The target is a DUF3127 domain-containing protein from Allomuricauda.

Target sequence: MDIDIIGVVHHKGEIETFGQNGFQKATVTMMTVEQNPQYYPVELWQHNTDLLDDLEEGKNYKIRCGLRGRIGETQNGSRAFLSLVGWKVTPL

Starting nanobody, numbered sequentially along the chain: QVQLQESGGGLVQTGGSLRLSCKASGRTFSIGQMAWSRQAPGKQREFVASITLLRGRTYYSGSVKGRFTVSRDNAKETVYLQMNDLKPEDSAVYYCAAWARPYGTSGGYFVEYWGRGTQVTVSS

Folding the sequences together gives this model.
């Protein structure tokens, strides 16, 4: 299931490496252009971190994201968590 | 689906060099990234190096940076790990991994595949 996040790159995070297997991720915070701006963390996983080269802070883009949902355990029981996983960048 | 075959392991003296190869085969839509990890006896598997197959961007663990080089040959569907200035602590089974997108899935989705590994032994 895919969704498009449209807006301005508010912050372009650096590539971080996680775990013993070297999982690579960067987070790009997208800000919507509307009266009440919304801020969406778009995660770029593994090879999709290459898309960072196509993004500039302050510029407008459409980022197509896969929706990735999971169950995680918290101190308050089982909870659902959602990630926006970007995989295609289109300049606007 | 994706099958990975490592080769090039062996016995080498401290200070020596080896080149590992990992050939990918099988039916996939695309492989976006390949990587090397290693596991010594009694230790957890650790990341060594990775390369993206579209732009060739590389990443290295701190323990191998400057000594190891990962590279690719997309025509042969193969990635390489050139290991120079080898030390006894580099002795391990080296595993190849690939991240690939299955048919009919979102472009943000990928599955992780692993090879069977190749032994590298660095003598003192």
């Amino acid at each position: 299931m895919d969704i498009d996040i449209i807006g301005v790159v508010h912050h372009k995070g650096e590539i971080e490496t996680f775990g013993q297997n070297g999982f690579q991720k960067a987070t790009v915070t997208m800000m919507t252009v509307e009266q009440n701006p919304q801020y969406y963390p778009v995660e770029l996983w593994q090879h999709n971190t290459d898309l960072l080269d196509d993004l500039e802070e302050g510029k407008n883009y459409k980022i197509r994201c896969g929706l990735r949902g999971r169950i995680g355990e918290t101190q308050n029981g089982s909870r659902a968590f959602l990630s926006l996983v970007g995989w295609k960048v289109t300049p606007l | 689906q994706v099958q990975l075959q490592e080769s090039g392991g062996g016995l080498v003296q401290t200070g020596g060099s080896l080149r590992l190869s990992c050939k990918a085969s099988g039916r996939t839509f695309s492989i976006g990234q390949m990587a090397w990890s290693r596991q010594a006896p009694g230790k957890q598997r650790e990341f060594v190096a990775s390369i993206t197959l579209l732009r060739g961007r590389t990443y290295y663990s701190g323990s191998v940076k400057g000594r190891f080089t990962v590279s690719r040959d997309n025509a042969k569907e193969t990635v390489y790990l050139q290991m120079n200035d080898l030390k006894p602590e580099d002795s391990a089974v080296y595993y190849c991994a690939a991240w690939a997108r299955p048919y009919g899935t979102s472009g943000g989705y990928f599955v992780e595949y692993w090879g069977r590994g190749t032994q590298v032994t660095v003598s003192s």

All structures and effects described here are computed predictions, with outcomes drawn from interface scores rather than from experiments.

## Variant 1: positions 52 and 109

The swaps T52Y and Y109R are predicted to impair binding severely. In the starting design, T52 of CDR2 rests against target H47 and D50 and hydrogen-bonds to D50, while Y109 of CDR3 only grazes target R68. The variant cannot be placed reliably. Tyrosine may be too large for the threonine's niche, and arginine may repel R68. The starting design remains the running best.

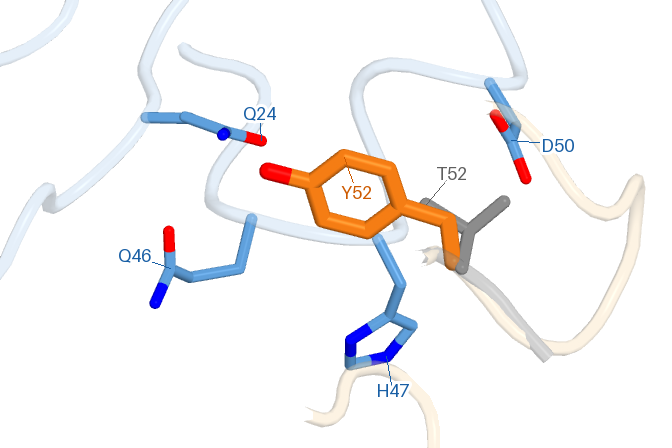
T52Y, laid onto the earlier design's pose near target Q24, Q46, H47 and D50, with the old side chain gray, the new one orange and target residues blue. Throughout, dashed lines are the polar contacts of just the one model drawn; the description keeps to bonds found in a majority of the models.

## Variant 2: positions 109 and 110

Combining Y109Q with F110Y in CDR3 gives a design that is superior by the score. Q109 only brushes target M1 and R68. Y110 keeps the phenylalanine's contact with target H47 and adds a hydrogen bond from its backbone to R68. That bond may help, although the swaps cannot be credited separately. Both are carried forward.

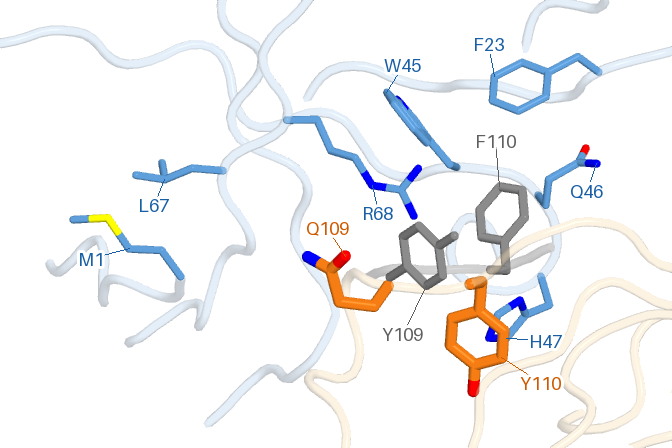
F110Y and Y109Q, with target residues including M1, H47 and R68.

## Variant 3: positions 55, 99 and 108

With R55Y, W99H and G108M, predicted binding is greatly impaired. Binder R55 normally reaches an acidic helical patch, contacting target D50 and forming salt bridges with D53 and D54. In CDR3, W99 lies against target W45 and Q46, and the G108 backbone bonds to R68. No dependable complex emerges, perhaps because the swaps remove a charge, shrink a ring and add bulk all at once. None is kept.

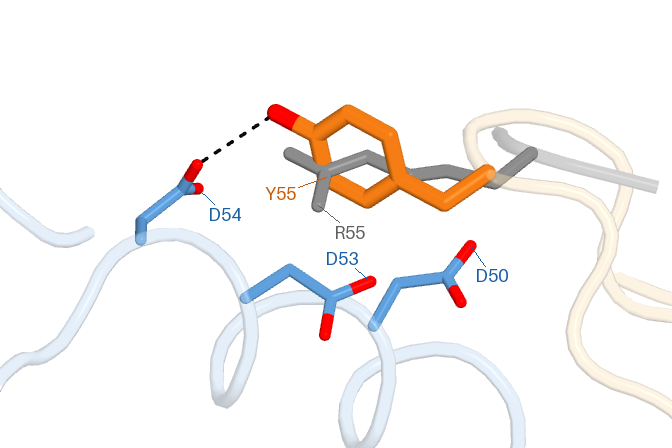
R55Y beside target D50, D53 and D54.

## Variant 4: positions 54 and 110

L54F together with Y110I is inferior by the score. Binder position 54, in CDR2, makes no consistent contact with either side chain. I110 still meets target H47 but lacks the backbone bond to R68. That loss could matter, though an indirect effect of F54 is also possible. Variant 2 remains the running best.

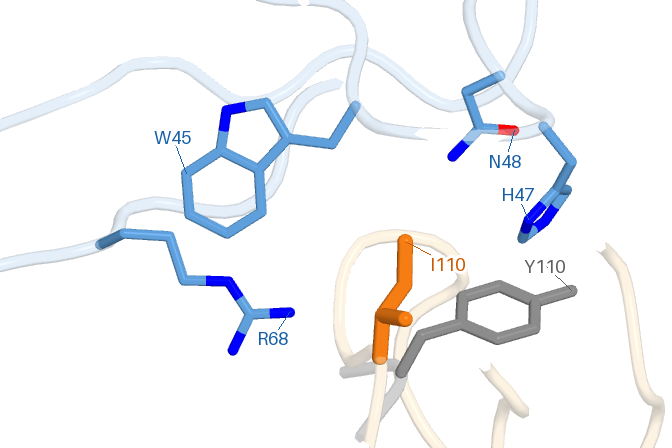
Y110I among target W45, H47, N48 and R68.

## Variant 5: positions 33 and 99

The pair Q33N and W99K is predicted to impair binding sharply and is discarded. Q33 of CDR1 lies against target Q46 and hydrogen-bonds to Q24 and the H47 backbone. Asparagine may be too short to reach those partners, while lysine lacks the flat face that W99 offers target W45 and Q46. With no trustworthy model of the complex, both explanations are tentative.

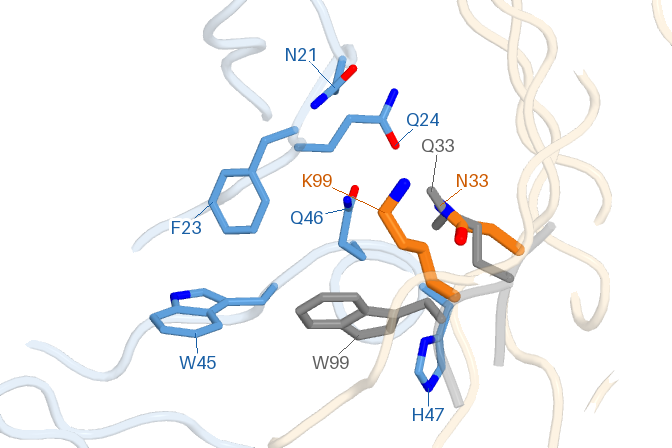
Q33N and W99K, with target residues including Q24, W45, Q46 and H47.

## Variant 6: positions 57 and 108

Introducing R57I and G108N makes the design far inferior by the score. R57 of CDR2 forms salt bridges with target D50 and D53 and bonds to the T49 backbone, which an isoleucine side chain cannot do. Asparagine may also crowd the place where binder G108 approaches target R68. The variant's placement is uncertain, and it is dropped.

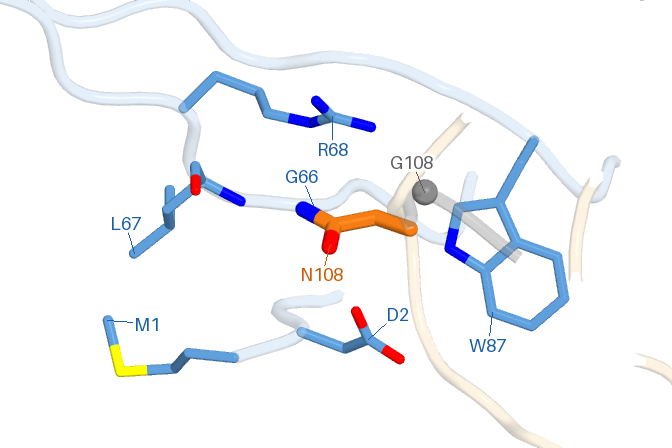
G108N, with target residues including D2, R68 and W87.

## Variant 7: positions 109 and 111

Q109D and V111T leave predicted binding essentially unchanged. D109 gives up the glutamine's faint contacts with target M1 and R68, and neither valine nor threonine at 111 engages the target consistently. A hydrogen bond appears between binder S50 and target Q24 without evident benefit. The running best is still variant 2.

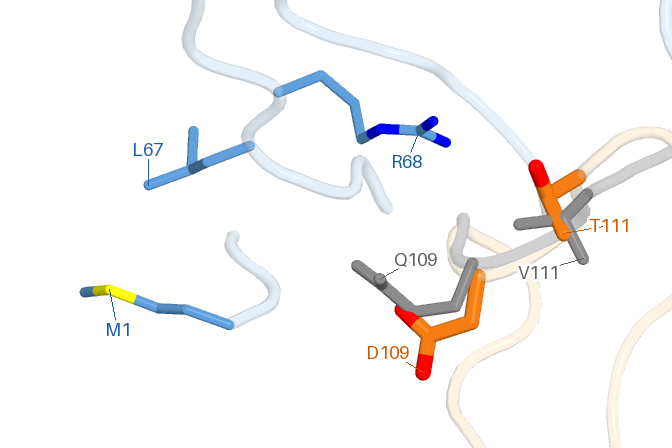
Q109D and V111T, shown with target M1, L67 and R68.

## Variant 8: positions 59 and 109

Y59L paired with Q109D is predicted to improve binding. In CDR2, leucine takes over the tyrosine's contact with target Q24, while D109 only skims R68. Since Q109D accompanied no net change in variant 7, leucine is the likelier contributor. Its smaller side chain may fit better, though the contacts reveal no clear gain. This becomes the running best.

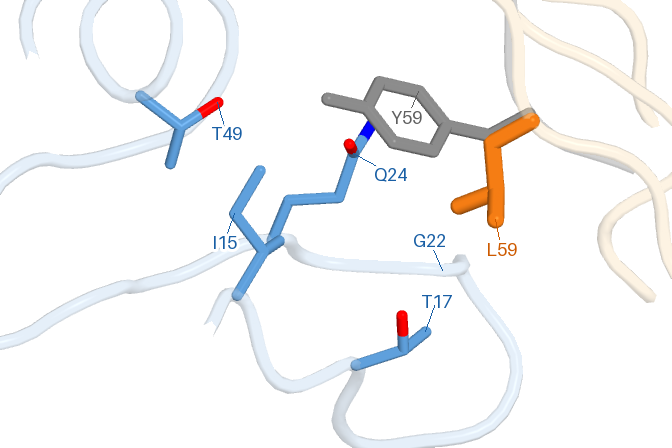
Y59L, with target residues including I15, T17 and Q24.

## Variant 9: positions 59 and 99

A design carrying L59Y and W99Y is markedly inferior by the score. Y59 gains packing and a hydrogen bond with target T17, but Y99 only grazes N21, Q46 and H47, the last two of which the tryptophan had pressed against. CDR3 also rearranges: G108 loses its bond to target R68, G107 bonds to N48, and Y110 leaves H47 for F23 and Q46. The new contacts apparently fail to compensate, and neither swap is kept.

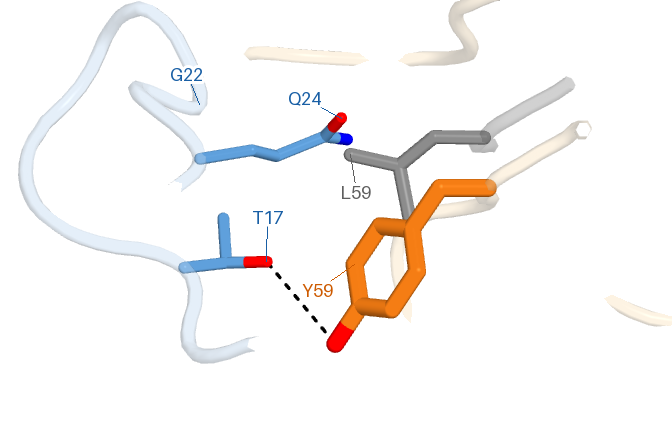
L59Y beside target T17, G22 and Q24.

## Variant 10: positions 57 and 59

R57E and L59M bring a large predicted impairment of binding. Glutamate puts a negative charge where binder R57 paired with target D50 and D53, so repulsion is a plausible cause. No reliable arrangement is found, leaving the effect of methionine beside target Q24 unknown. Variant 8 stays the running best.

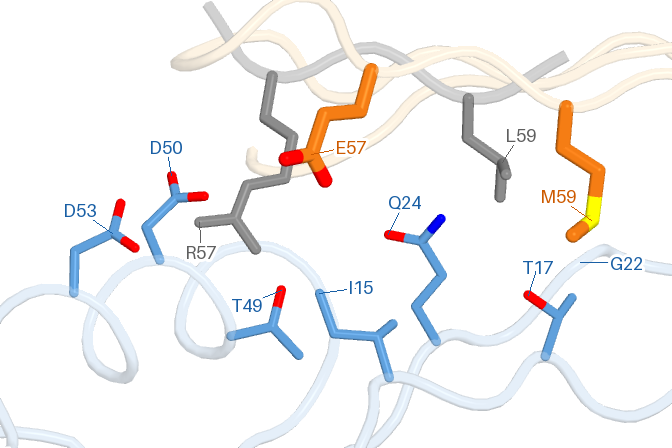
R57E and L59M, with target residues including Q24, D50 and D53.

## Variant 11: positions 33, 99 and 107

The combination of Q33L, W99A and G107W is inferior by the score and is set aside. L33 and A99 still touch target Q46 but both lose H47, and the leucine side chain cannot hydrogen-bond as glutamine did. W107 spreads across target G66, R68 and W87, yet binder S106 loses its bond to D2 and R55 its bridge to D53. The added surface seems not to repay these losses.

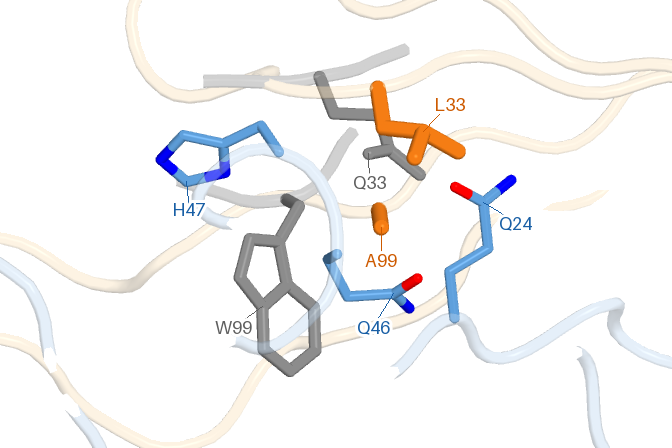
Q33L and W99A near target Q24, Q46 and H47.

## Variant 12: positions 55 and 108

R55Y with G108D is predicted to impair binding. Y55 still lies against target D50 but forfeits the bond to its backbone and the salt bridges to D53 and D54. D108 gains a salt bridge with target R68 and contact with W87, but sits near the like-charged D2. Binder W99 also loses target H47. The electrostatic trade appears unfavorable, so variant 8 is retained.

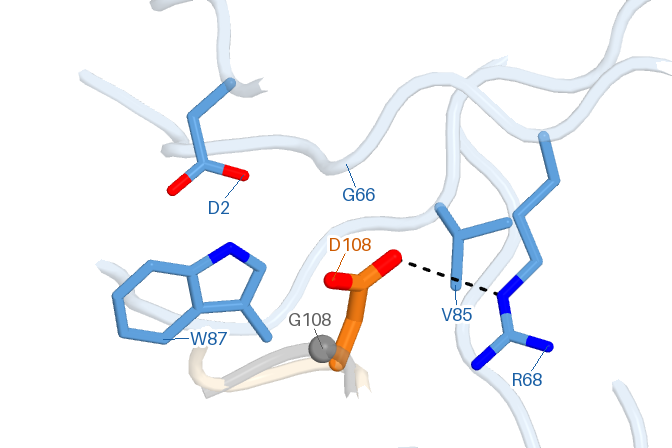
G108D, with target residues including D2, R68 and W87.

## Variant 13: positions 108 and 110

Together, G108A and Y110I prove superior by the score. Position 108 exchanges its backbone bond to target R68 for contact with V85, a hydrophobic partner well suited to alanine's methyl group. I110 retains target H47, and binder S106 gains a hydrogen bond to W87, although W99 loses H47. Y110I also featured in the inferior variant 4, so the gain may depend on A108 or on other differences between the designs. Both swaps enter the running best.

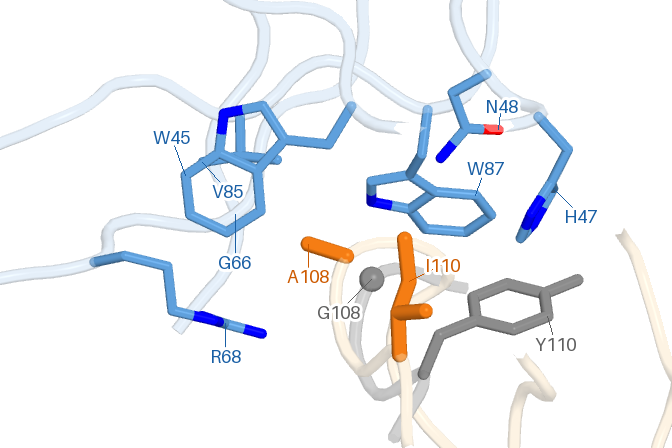
G108A and Y110I, with target residues including H47, R68, V85 and W87.

## Variant 14: positions 59 and 112

Predicted binding is impaired by L59Y and E112A. Position 112, in CDR3, has no lasting contact before or after. Y59 adds target I15 to its contact with Q24, but neighboring R57 loses hydrogen bonds to Q24 and T49 while gaining a bridge to D53. Binder Q33 trades packing against H47 for a bond to Q24. The larger ring may disturb this polar network, consistent with variants 8 and 9. Neither swap is adopted.

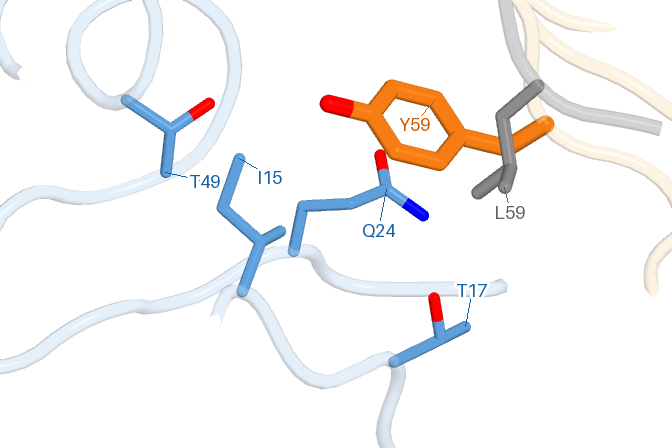
L59Y among target I15, T17, Q24 and T49.

## Variant 15: positions 31, 54 and 99

The swaps I31V, L54E and W99Y are predicted to improve binding. Binder positions 31, in CDR1, and 54 remain without consistent target contacts. Y99 preserves the contact with target Q46, which I110 now also reaches. These small differences do not clearly explain the gain, but comparison with variant 9 suggests that tyrosine's suitability at 99 depends on the other residues present. All three are carried forward.

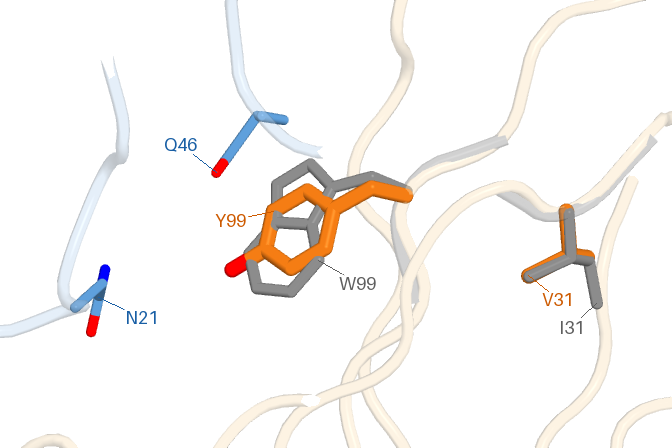
W99Y and I31V, shown with target N21 and Q46.

## Variant 16: positions 55, 99 and 106

R55N, Y99M and S106D yield a design far inferior by the score. Asparagine cannot reproduce the salt bridge from binder R55 to target D54, and methionine removes the ring against Q46. S106 hydrogen-bonds to target D2 and W87, so aspartate there would face another acid. Any of these could explain why no credible complex is obtained, and the variant is rejected.

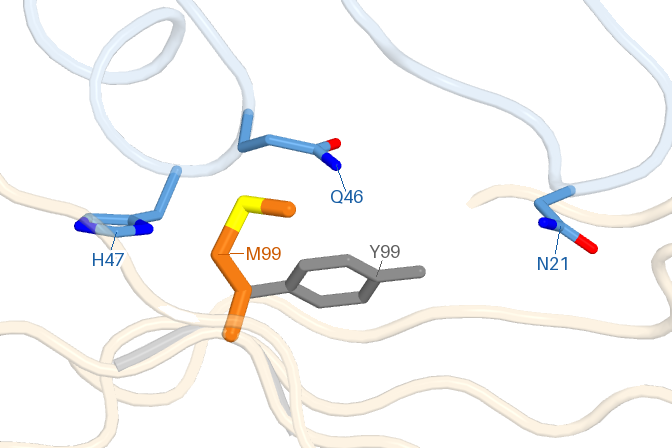
Y99M, laid onto the earlier design's pose near target N21, Q46 and H47.

## Variant 17: positions 32 and 107

G32A and G107Q make no appreciable difference by the score. A32 firms up a marginal CDR1 contact with target H47, while Q107 exchanges a backbone bond to N48 for contact with W87. Binder S106 gains a bond to target R68, but Y99 loses Q46. Gains and losses appear to cancel, leaving the running best unchanged.

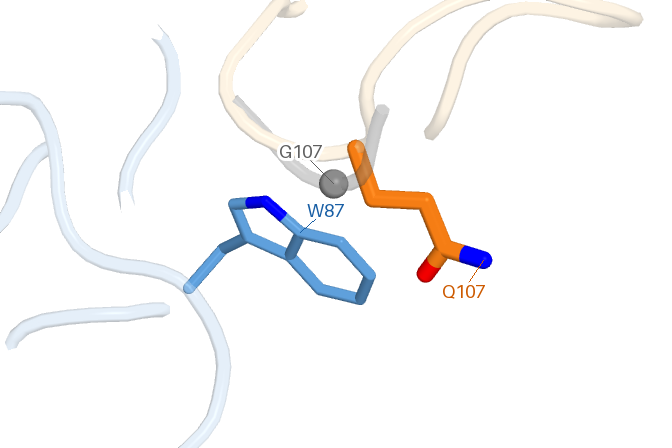
G107Q beside target W87.

## What the predictions favor

The best design overall is variant 15, which differs from the start by I31V, L54E, Y59L, W99Y, G108A, Y109D and F110I. Its interface is modelled with confidence, and it is predicted to bind far better than the starting nanobody.

Final sequence: QVQLQESGGGLVQTGGSLRLSCKASGRTFSVGQMAWSRQAPGKQREFVASITLERGRTLYSGSVKGRFTVSRDNAKETVYLQMNDLKPEDSAVYYCAAYARPYGTSGADIVEYWGRGTQVTVSS

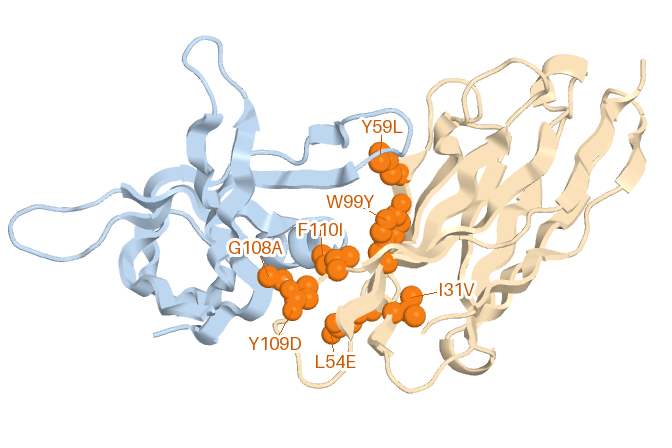
The final complex, with the target pale blue, the binder pale orange and side chains that differ from the start as orange spheres.

Because swaps always came in groups, the preferences at single positions are inferences. Against the acidic helix around target D50, the predictions favor arginines at binder 55 and 57 and a small hydrogen-bonding threonine at 52. Around target Q46 and H47, they favor glutamine at 33, tryptophan or, in a suitable context, tyrosine at 99, and a hydrophobic residue at 110. Leucine is preferred to tyrosine at 59, beside target Q24.

Elsewhere in CDR3, the favored residues are small: S106 bonds to target D2 and W87, G107 bonds to N48, and A108 meets V85. D109 forms a salt bridge with target R68 in the final model. The untested framework residues F47 and W114 complete the interface at the target loop around N21.

The predictions argue against removing either arginine, placing acids directly opposite target D2 or D50, and putting anything larger than alanine at 108.